# Design review: an antibody Fv against UPF0146 protein AKJ37_00100

The target was UPF0146 protein AKJ37_00100, from candidate division MSBL1.

Target sequence: MAQWISENYSTADKIIEIGIGNTPQVISKLKEELENCELIATDIRKVDTPEGVKSVKDDITKPELSFYENADLIFSIRPPPDLHPQLNKIARRVKGDLLIKPADSEESPSWGELVNYRGAAFYILKLS

Starting Fv, numbered sequentially along each chain: VH: QVQLQQSGPELVRPGASVKMSCKASGYTFTFKQSHWVKQRPGQALEWIGMIRPGKNEITLNQKFRGKATLNVDKSSNTAYMQLSSLTSEDSAVYYCARKNVSIYYWGQGTTLTVSS VL: DIQMTQSPASLSASVGETVTITCRASENIADFLTWYQQKQGKSPQLLVYNANKLLEGVPSRFSGSGSGTQFSLKINSLQPEDFGGYFCQHDVRSPLTFGGGTKLEVK

Computed backbone of the complex, before any changes:
């Protein structure tokens, strides 16, 4: 997934991960590959992030939309399926692309385009 | 080294229009946010707006809607701002800036004088 | 719009003194805050980004602190070249806004 994002968003200014939790592997890889991209990680809790990744505490059920303004891509890894509508709503409000990697095929969003990349499956919704 | 080179000073009459340019050196900034800022003598900086050249999206401060028009020519890596219906209140130094990640790089400024 | 309230507006100090300039945001701006120096007739010069990150090449006597709504720029052991204007900026959302500035003058 990280490599796919690096290839398809190489000119992006701003990429945001929603719900980073304790798994910074994707955004860390993006930091290495996209030196000239602002990287922001959000979570309901304030969490430590890799150097060069901005950490923001935000609850997407009552989001501060300012934090998402001008995002070229918003992505979330294994989000609870009942948050899919809220992720869609945020992305549409700020006109950013949305990428979701579901936990499994039964948790896939009802929208977006399926991407199969080197054995990984995720969904991309192009809104920009 | 990043360098933003702005067009030279302008002396114009009220009611006229003026077009300023801001050329960025180096390929890194081709798709970066291009901002414009106004500073009257002795005053704080005032944000006019920005253009996202990768998406051709323009965001203007509401105060400058109808006053400022922003454009970018990606092939020459040059941003443009046109100011219309000029009055003495438009006399200021105008800066361009390019944002890369969290850092803003500033041009030298263009002085605009609107005089009868 | 987010308002940036900067204080003091004017400050007199001697070489070797330590000074602190503050900015308050009217809303939570997290760490989306930049500090600049501006000499008379010159373009802004970036000192600190992301509230507390010192730009490479800026002397270590400068430091930024704060998060959310309260921010400070501290200059330890003032040098003659440090006198001039200082201001903050947020960029969490449009419109970007700037502090009113602080004029740092030699006593």
């Amino acid at each position: 997934m990280a490599q796919w994002i690096s290839e398809n968003y190489s000119t992006a200014d701003k990429i945001i991960e929603i719900g980073i939790g304790n798994t910074p592997q994707v955004i860390s890889k993006l930091k290495e590959e996209l030196e000239n991209c602002e990287l922001i990680a959000t979570d309901i809790r304030k969490v430590d992030t890799p150097e060069g990744v901005k950490s923001v505490k935000d609850d997407i059920t009552k989001p501060e939309l300012s934090f998402y303004e001008n995002a070229d891509l918003i992505f979330s890894i294994r989000p609870p399926p009942d948050l899919h509508p809220q992720l869609n709503k945020i992305a549409r409000r700020v006109k950013g692309d949305l990428l979701i990697k579901p936990a499994d095929s039964e948790e896939s969003p009802s929208w977006g385009e399926l991407v199969n990349y080197r054995g990984a499956a995720f969904y991309i919704l192009k809104l920009s | 080294q990043v360098q933003l080179q702005q067009s030279g000073p302008e002396l114009v009459r009220p009611g006229a229009s003026v077009k300023m340019s801001c050329k960025a050196s180096g390929y890194t900034f081709t798709f970066k946010q291009s901002h414009w800022v106004k500073q009257r003598p002795g005053q704080a900086l005032e944000w006019i707006g920005m253009i996202r050249p990768g998406k051709n999206e323009i965001t203007l401060n509401q105060k400058f809607r109808g006053k400022a028009t922003l454009n970018v020519d990606k092939s020459s890596n040059t941003a443009y701002m046109q100011l219309s219906s000029l009055t003495s209140e438009d006399s200021a130094v105008y800066y361009c800036a390019r944002k890369n990640v969290s850092i803003y790089y500033w041009g030298q400024g263009t002085t605009l004088t609107v005089s009868s | 719009d987010i308002q940036m309230t900067q204080s003091p507006a004017s400050l007199s100090a001697s070489v070797g003194e330590t000074v602190t300039i503050t900015c308050r945001a009217s809303e939570n701006i997290a760490d989306f805050l930049t500090w600049y120096q501006q000499k008379q007739g010159k373009s802004p010069q970036l000192l600190v980004y992301n509230a507390n990150k010192l730009l490479e090449g800026v002397p270590s006597r400068f430091s930024g602190s704060g998060s959310g709504t309260q921010f400070s720029l501290k200059i330890n052991s003032l040098q003659p070249e440090d006198f001039g204007g200082y201001f903050c900026q947020h960029d969490v959302r449009s419109p970007l806004t700037f502090g009113g500035g602080t004029k740092l003058e030699v006593k």

All structures and binding effects here were predicted rather than measured, so experiments might show something different.

## 1. Heavy F31V and heavy G54A

The sequence containing heavy F31V and G54A was predicted to bind more tightly than the starting Fv, and became the parent sequence. In CDR-H1, F31 had rested against target T11, whereas the smaller valine had no lasting contact. Heavy position 54, in CDR-H2, had none before or after.

The gains appeared elsewhere: heavy R52 formed a salt bridge with target D13, light F32 reached target V56, and light S94 added a hydrogen bond to target E69. The replacements may therefore have helped indirectly, by letting other residues settle.

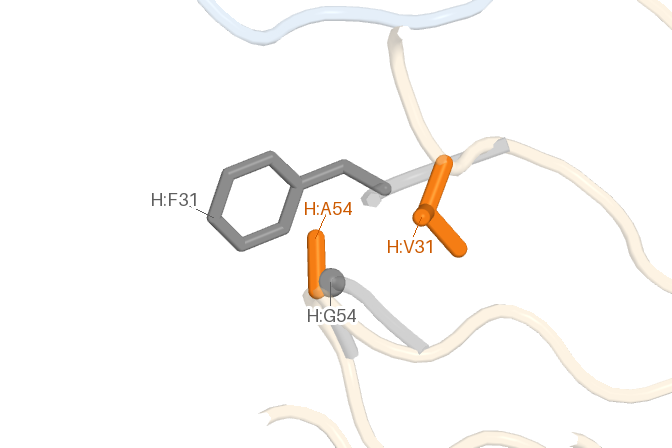
Heavy F31V and G54A, with the old binder laid onto the new pose, old side chains gray and new ones orange; target residues, blue in close-ups, were too distant to draw. Dashes in these pictures mark polar contacts in a single prediction; the text counts only contacts that most of the models share.

## 2. Heavy K32H and light F32Q

The affinity of the variant with heavy K32H and light F32Q was estimated to be far below that of the parent sequence. Heavy K32 had formed a salt bridge with target D13 and bonded to the backbone of target N36. Light F32 had lain against target I40, K54, V56 and F67.

The variant could not be placed reliably, leaving its contacts unknown. Polar glutamine plausibly suited that largely hydrophobic patch poorly, but the two effects could not be separated.

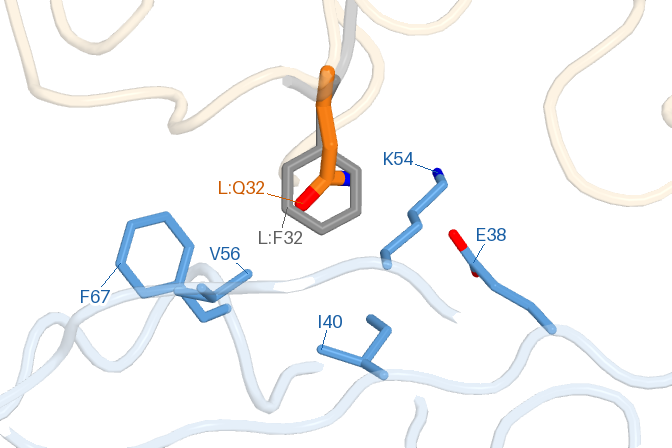
Light F32Q with target E38, I40, K54, V56 and F67.

## 3. Heavy K99Q and light S94P

Heavy K99Q and light S94P yielded a much looser predicted binder. In CDR-H3, neutral glutamine gave up the salt bridge from K99 to target E38. In CDR-L3, S94 had bonded to target E69 through both backbone and side chain; proline, with neither an amide hydrogen nor a hydroxyl, only grazed target N70.

The pose shifted, bringing light Y49 and N50 onto the target backbone while heavy-chain contacts with target D13 and N36 were lost. Removing a polar anchor from each chain probably let the Fv slide.

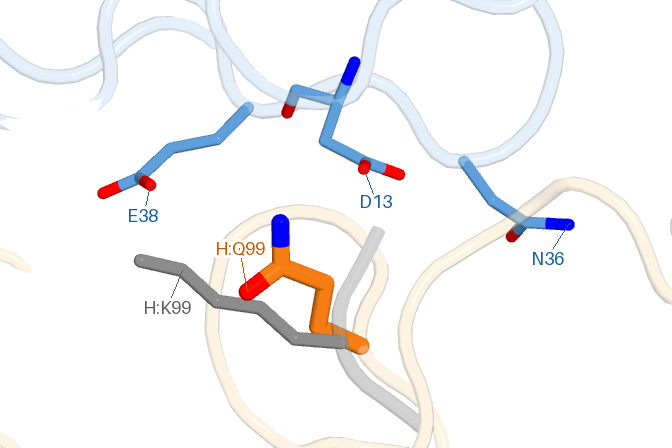
Heavy K99Q with target D13, N36 and E38, the old binder laid onto the new pose.

## 4. Light F32Y and light S94P

With light F32Y and S94P, the modelled binder held the target less firmly. Tyrosine kept the packing against target I40, K54 and F67 and bonded to the F67 backbone, but lost target V56. Proline again removed the hydrogen bonds to target E69, a plausible cost. New contacts from heavy S102 to target E38 and light R93 to target E69 apparently did not compensate.

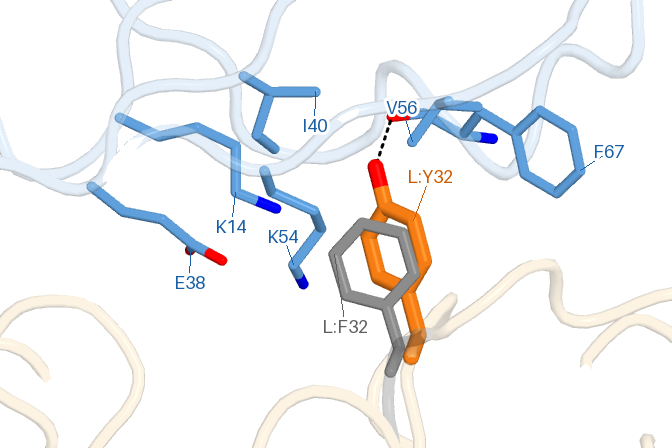
Light F32Y with target I40, K54, V56 and F67.

## 5. Heavy K32G and heavy N100G

Heavy K32G and N100G greatly weakened the predicted interaction. K32 had engaged target D13 and N36, and N100 had hydrogen-bonded to that same asparagine. The glycines made only glancing contact, although heavy V31 now leaned on target N36. Stripping two side chains from this area, or making CDR-H3 more flexible, could explain the loss, but neither replacement could be blamed alone.

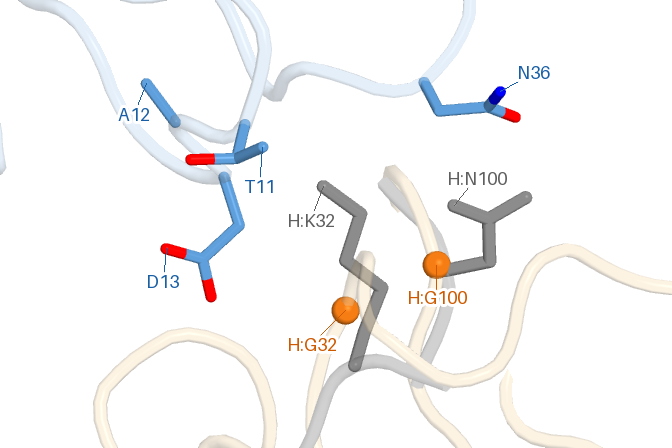
Heavy K32G and N100G with target T11, A12, D13 and N36.

## 6. Heavy K32Y and heavy K99I

Adding heavy K32Y and K99I was expected to make binding far weaker. The two lysines had paired with target D13 and E38, respectively, and no dependable pose emerged for the variant. Together with variant 3, this suggested that target E38 favored a positive partner, though both variants carried a second replacement.

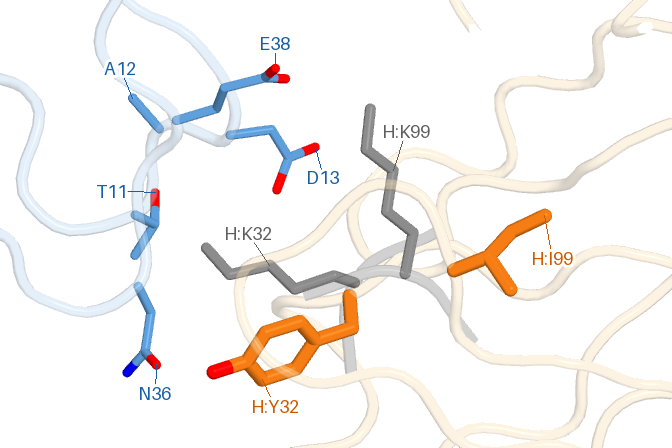
Heavy K32Y and K99I laid onto the earlier design's pose, with target D13, N36 and E38.

## 7. Light V92Q and light R93K

The sequence containing light V92Q and R93K was computed to bind much more loosely. V92 had nestled against target S66 and F67; glutamine stayed on F67 and hydrogen-bonded to S66. Lysine still touched target S66 but lacked the arginine's hydrogen bond.

Light A30 also lost target F67, and light S94 lost a bond to target E69. The longer, polar glutamine may have disturbed the fit of the neighboring loops.

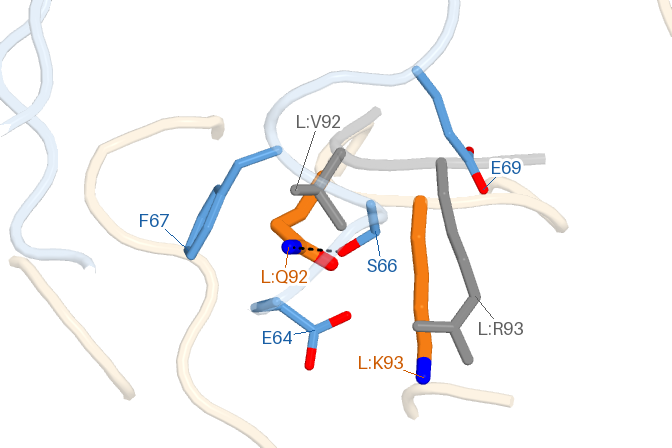
Light V92Q and R93K with target E64, S66, F67 and E69.

## 8. Light F32Y and light V92A

The affinity of the variant with light F32Y and V92A was estimated to be far lower than that of the parent sequence. Tyrosine again missed target V56, while alanine lost target F67 and scarcely reached S66. Hydrogen bonds from light R93 to target S66 and light S94 to target E69 also disappeared. With variant 7, this suggested that valine's compact, branched shape suited light position 92.

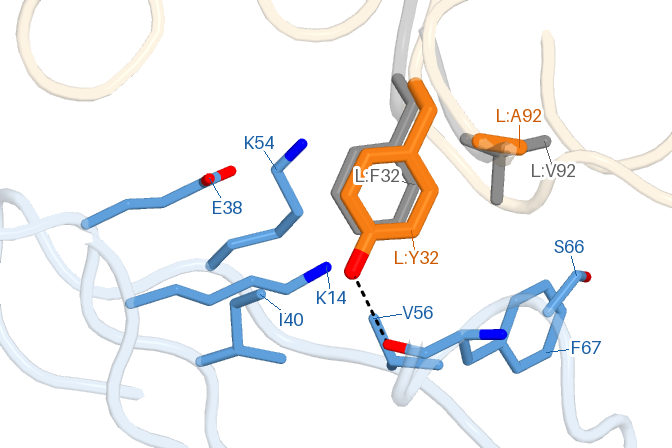
Light F32Y and V92A with target I40, K54, V56, S66 and F67.

## 9. Heavy P53I and light D31T

Heavy P53I and light D31T yielded a tighter predicted binder, and both were carried into the parent sequence. Neither position held a lasting target contact before or after, but heavy S102 gained a hydrogen bond to target K54. Removing a proline from CDR-H2 or a charge from CDR-L1 might have adjusted the loops; direct contacts did not explain the improvement.

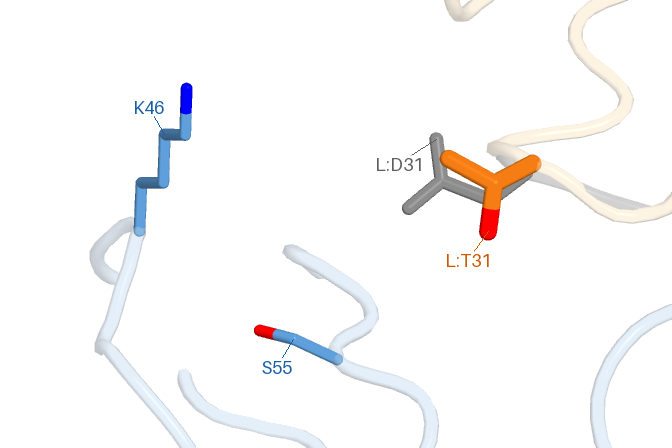
Light D31T with target K46 and S55.

## 10. Heavy K99Y and light N28D

With heavy K99Y and light N28D, the binder was predicted to hold the target far less firmly. Tyrosine gave up the salt bridge to target E38 and merely brushed target E38 and K54. Light position 28 stayed at the fringe of target F67, while other light-chain contacts with target S66, F67 and E69 were lost.

Every variant lacking heavy K99 had fared much worse, making the missing charge pair the likelier cause.

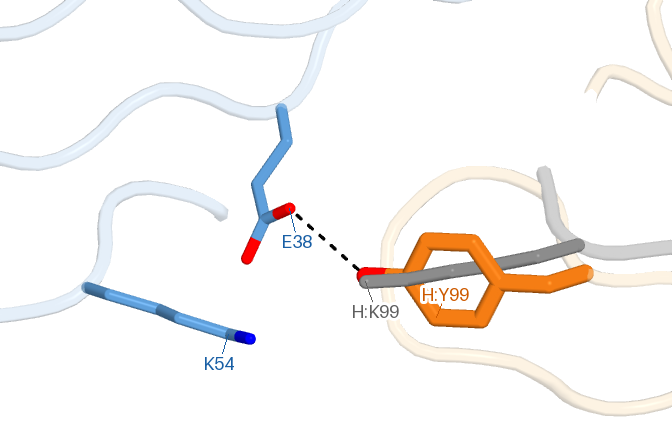
Heavy K99Y with target E38 and K54.

## 11. Heavy K32V and heavy V101Y

Heavy K32V and V101Y weakened the computed interaction. In this parent sequence, K32 no longer paired with target D13, instead bonding to the target A12 backbone and touching N36; valine kept neither contact. At heavy position 101, tyrosine retained valine's packing against target E38 and formed bonds to the backbones of target N36 and G52.

However, heavy S102 switched from target K54 to E38, and light D91 came near that same glutamate. Repulsion between the two acids may have offset the new bonds.

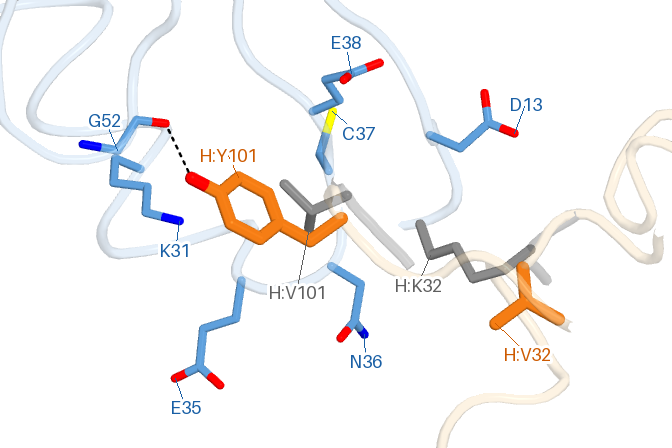
Heavy V101Y and K32V with target D13, N36, E38 and G52.

## 12. Heavy N100L and light S94G

Adding heavy N100L and light S94G was expected to make binding weaker. Leucine preserved the packing against target N36 but could not supply asparagine's hydrogen bond. Glycine lost both of serine's bonds to target E69. In line with variants 3 to 5, these sites seemed to favor small polar side chains.

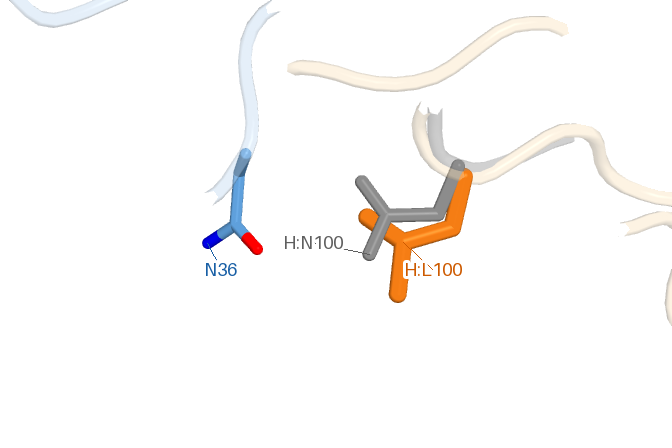
Heavy N100L with target N36.

## 13. Heavy K32R and heavy R52L

The sequence containing heavy K32R and R52L was predicted to bind far more loosely. The new arginine kept the lysine's contacts and added target T11. R52, however, had bridged target D13 and D72 and bonded to the target N70 backbone, and leucine kept none of these bonds. Light S94 also lost a bond to target E69. Removing the positive charge between two target aspartates was probably the main cost.

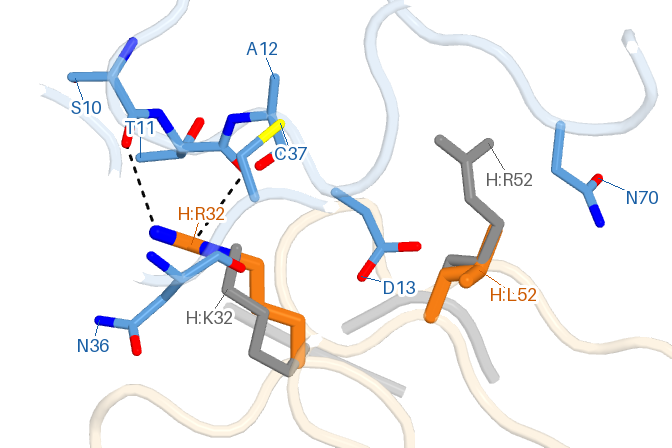
Heavy K32R and R52L with target T11, A12, D13, N36 and N70.

## 14. Heavy K55G and heavy S102D

The affinity of the variant with heavy K55G and S102D was estimated to be lower than that of the parent sequence. Glycine removed a salt bridge to target D72. Aspartate turned serine's hydrogen bond with target K54 into a salt bridge, but also sat close to the negative target E38.

Light N50 lost its bond to target K54, and heavy K32 its packing on target N36. The new charge pair apparently could not cover these costs.

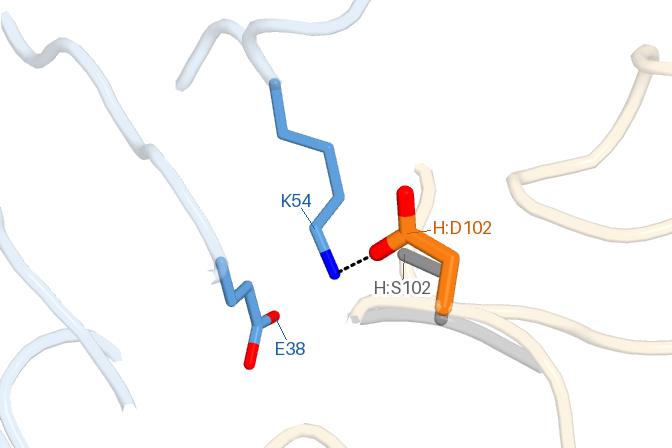
Heavy S102D with target E38 and K54.

## 15. Heavy K32G and light R93S

Heavy K32G and light R93S yielded a tighter predicted binder, and both were kept. Glycine gave up target A12 and N36 and only skimmed D13. Serine stayed against target S66 without the arginine's hydrogen bond, and heavy V31 took over packing on target N36 from heavy N100.

These contacts did not explain the gain. They did show that heavy K32 was dispensable here, suggesting that variant 5 had suffered from heavy N100G, the pairing of glycines, or its earlier parent sequence.

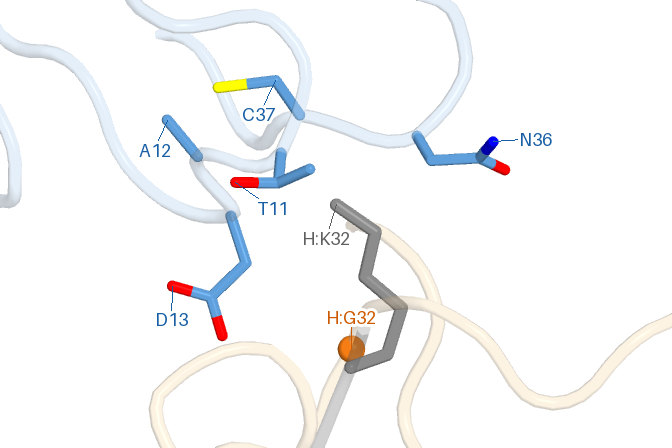
Heavy K32G with target T11, A12, D13, N36 and C37.

## The best design and what the predictions favored

Variant 15 was the best overall, with a confidently modelled interface and far stronger predicted binding than the start. It carried heavy F31V, K32G, P53I and G54A, and light D31T and R93S.

Final sequence: VH: QVQLQQSGPELVRPGASVKMSCKASGYTFTVGQSHWVKQRPGQALEWIGMIRIAKNEITLNQKFRGKATLNVDKSSNTAYMQLSSLTSEDSAVYYCARKNVSIYYWGQGTTLTVSS VL: DIQMTQSPASLSASVGETVTITCRASENIATFLTWYQQKQGKSPQLLVYNANKLLEGVPSRFSGSGSGTQFSLKINSLQPEDFGGYFCQHDVSSPLTFGGGTKLEVK

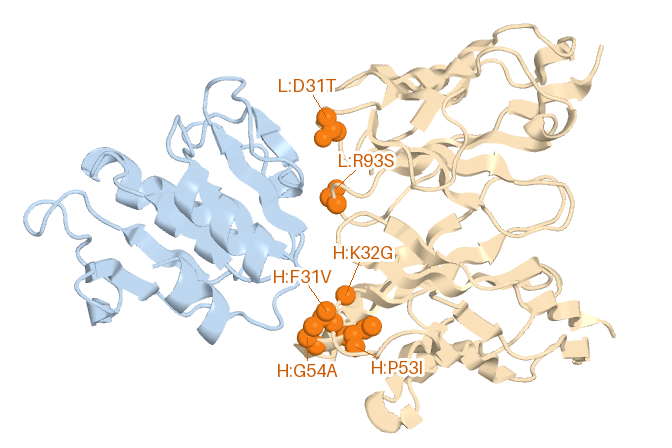
The whole final complex, target pale blue and binder pale orange, with side chains that differ from the start as orange spheres.

Because replacements always came in pairs, preferences at single positions remained inferences. On the heavy chain, the predictions favored positive side chains facing the target's acids: R52 at target D13 and D72, K55 at target D72, and K99 at target E38. Around target N36, they favored a hydrogen-bonding heavy N100 and a compact, nonpolar heavy V101.

On the light chain, they favored a nonpolar aromatic F32 over target I40, K54, V56 and F67, a branched V92 against target S66 and F67, and S94 with both backbone and hydroxyl available to target E69.

The gains came from replacements around this core that left its residues in place. The changes to avoid were neutralizing those three basic residues, adding polarity at light 32 or 92, shrinking light 92, putting proline or glycine at light 94, and bringing an acid close to target E38.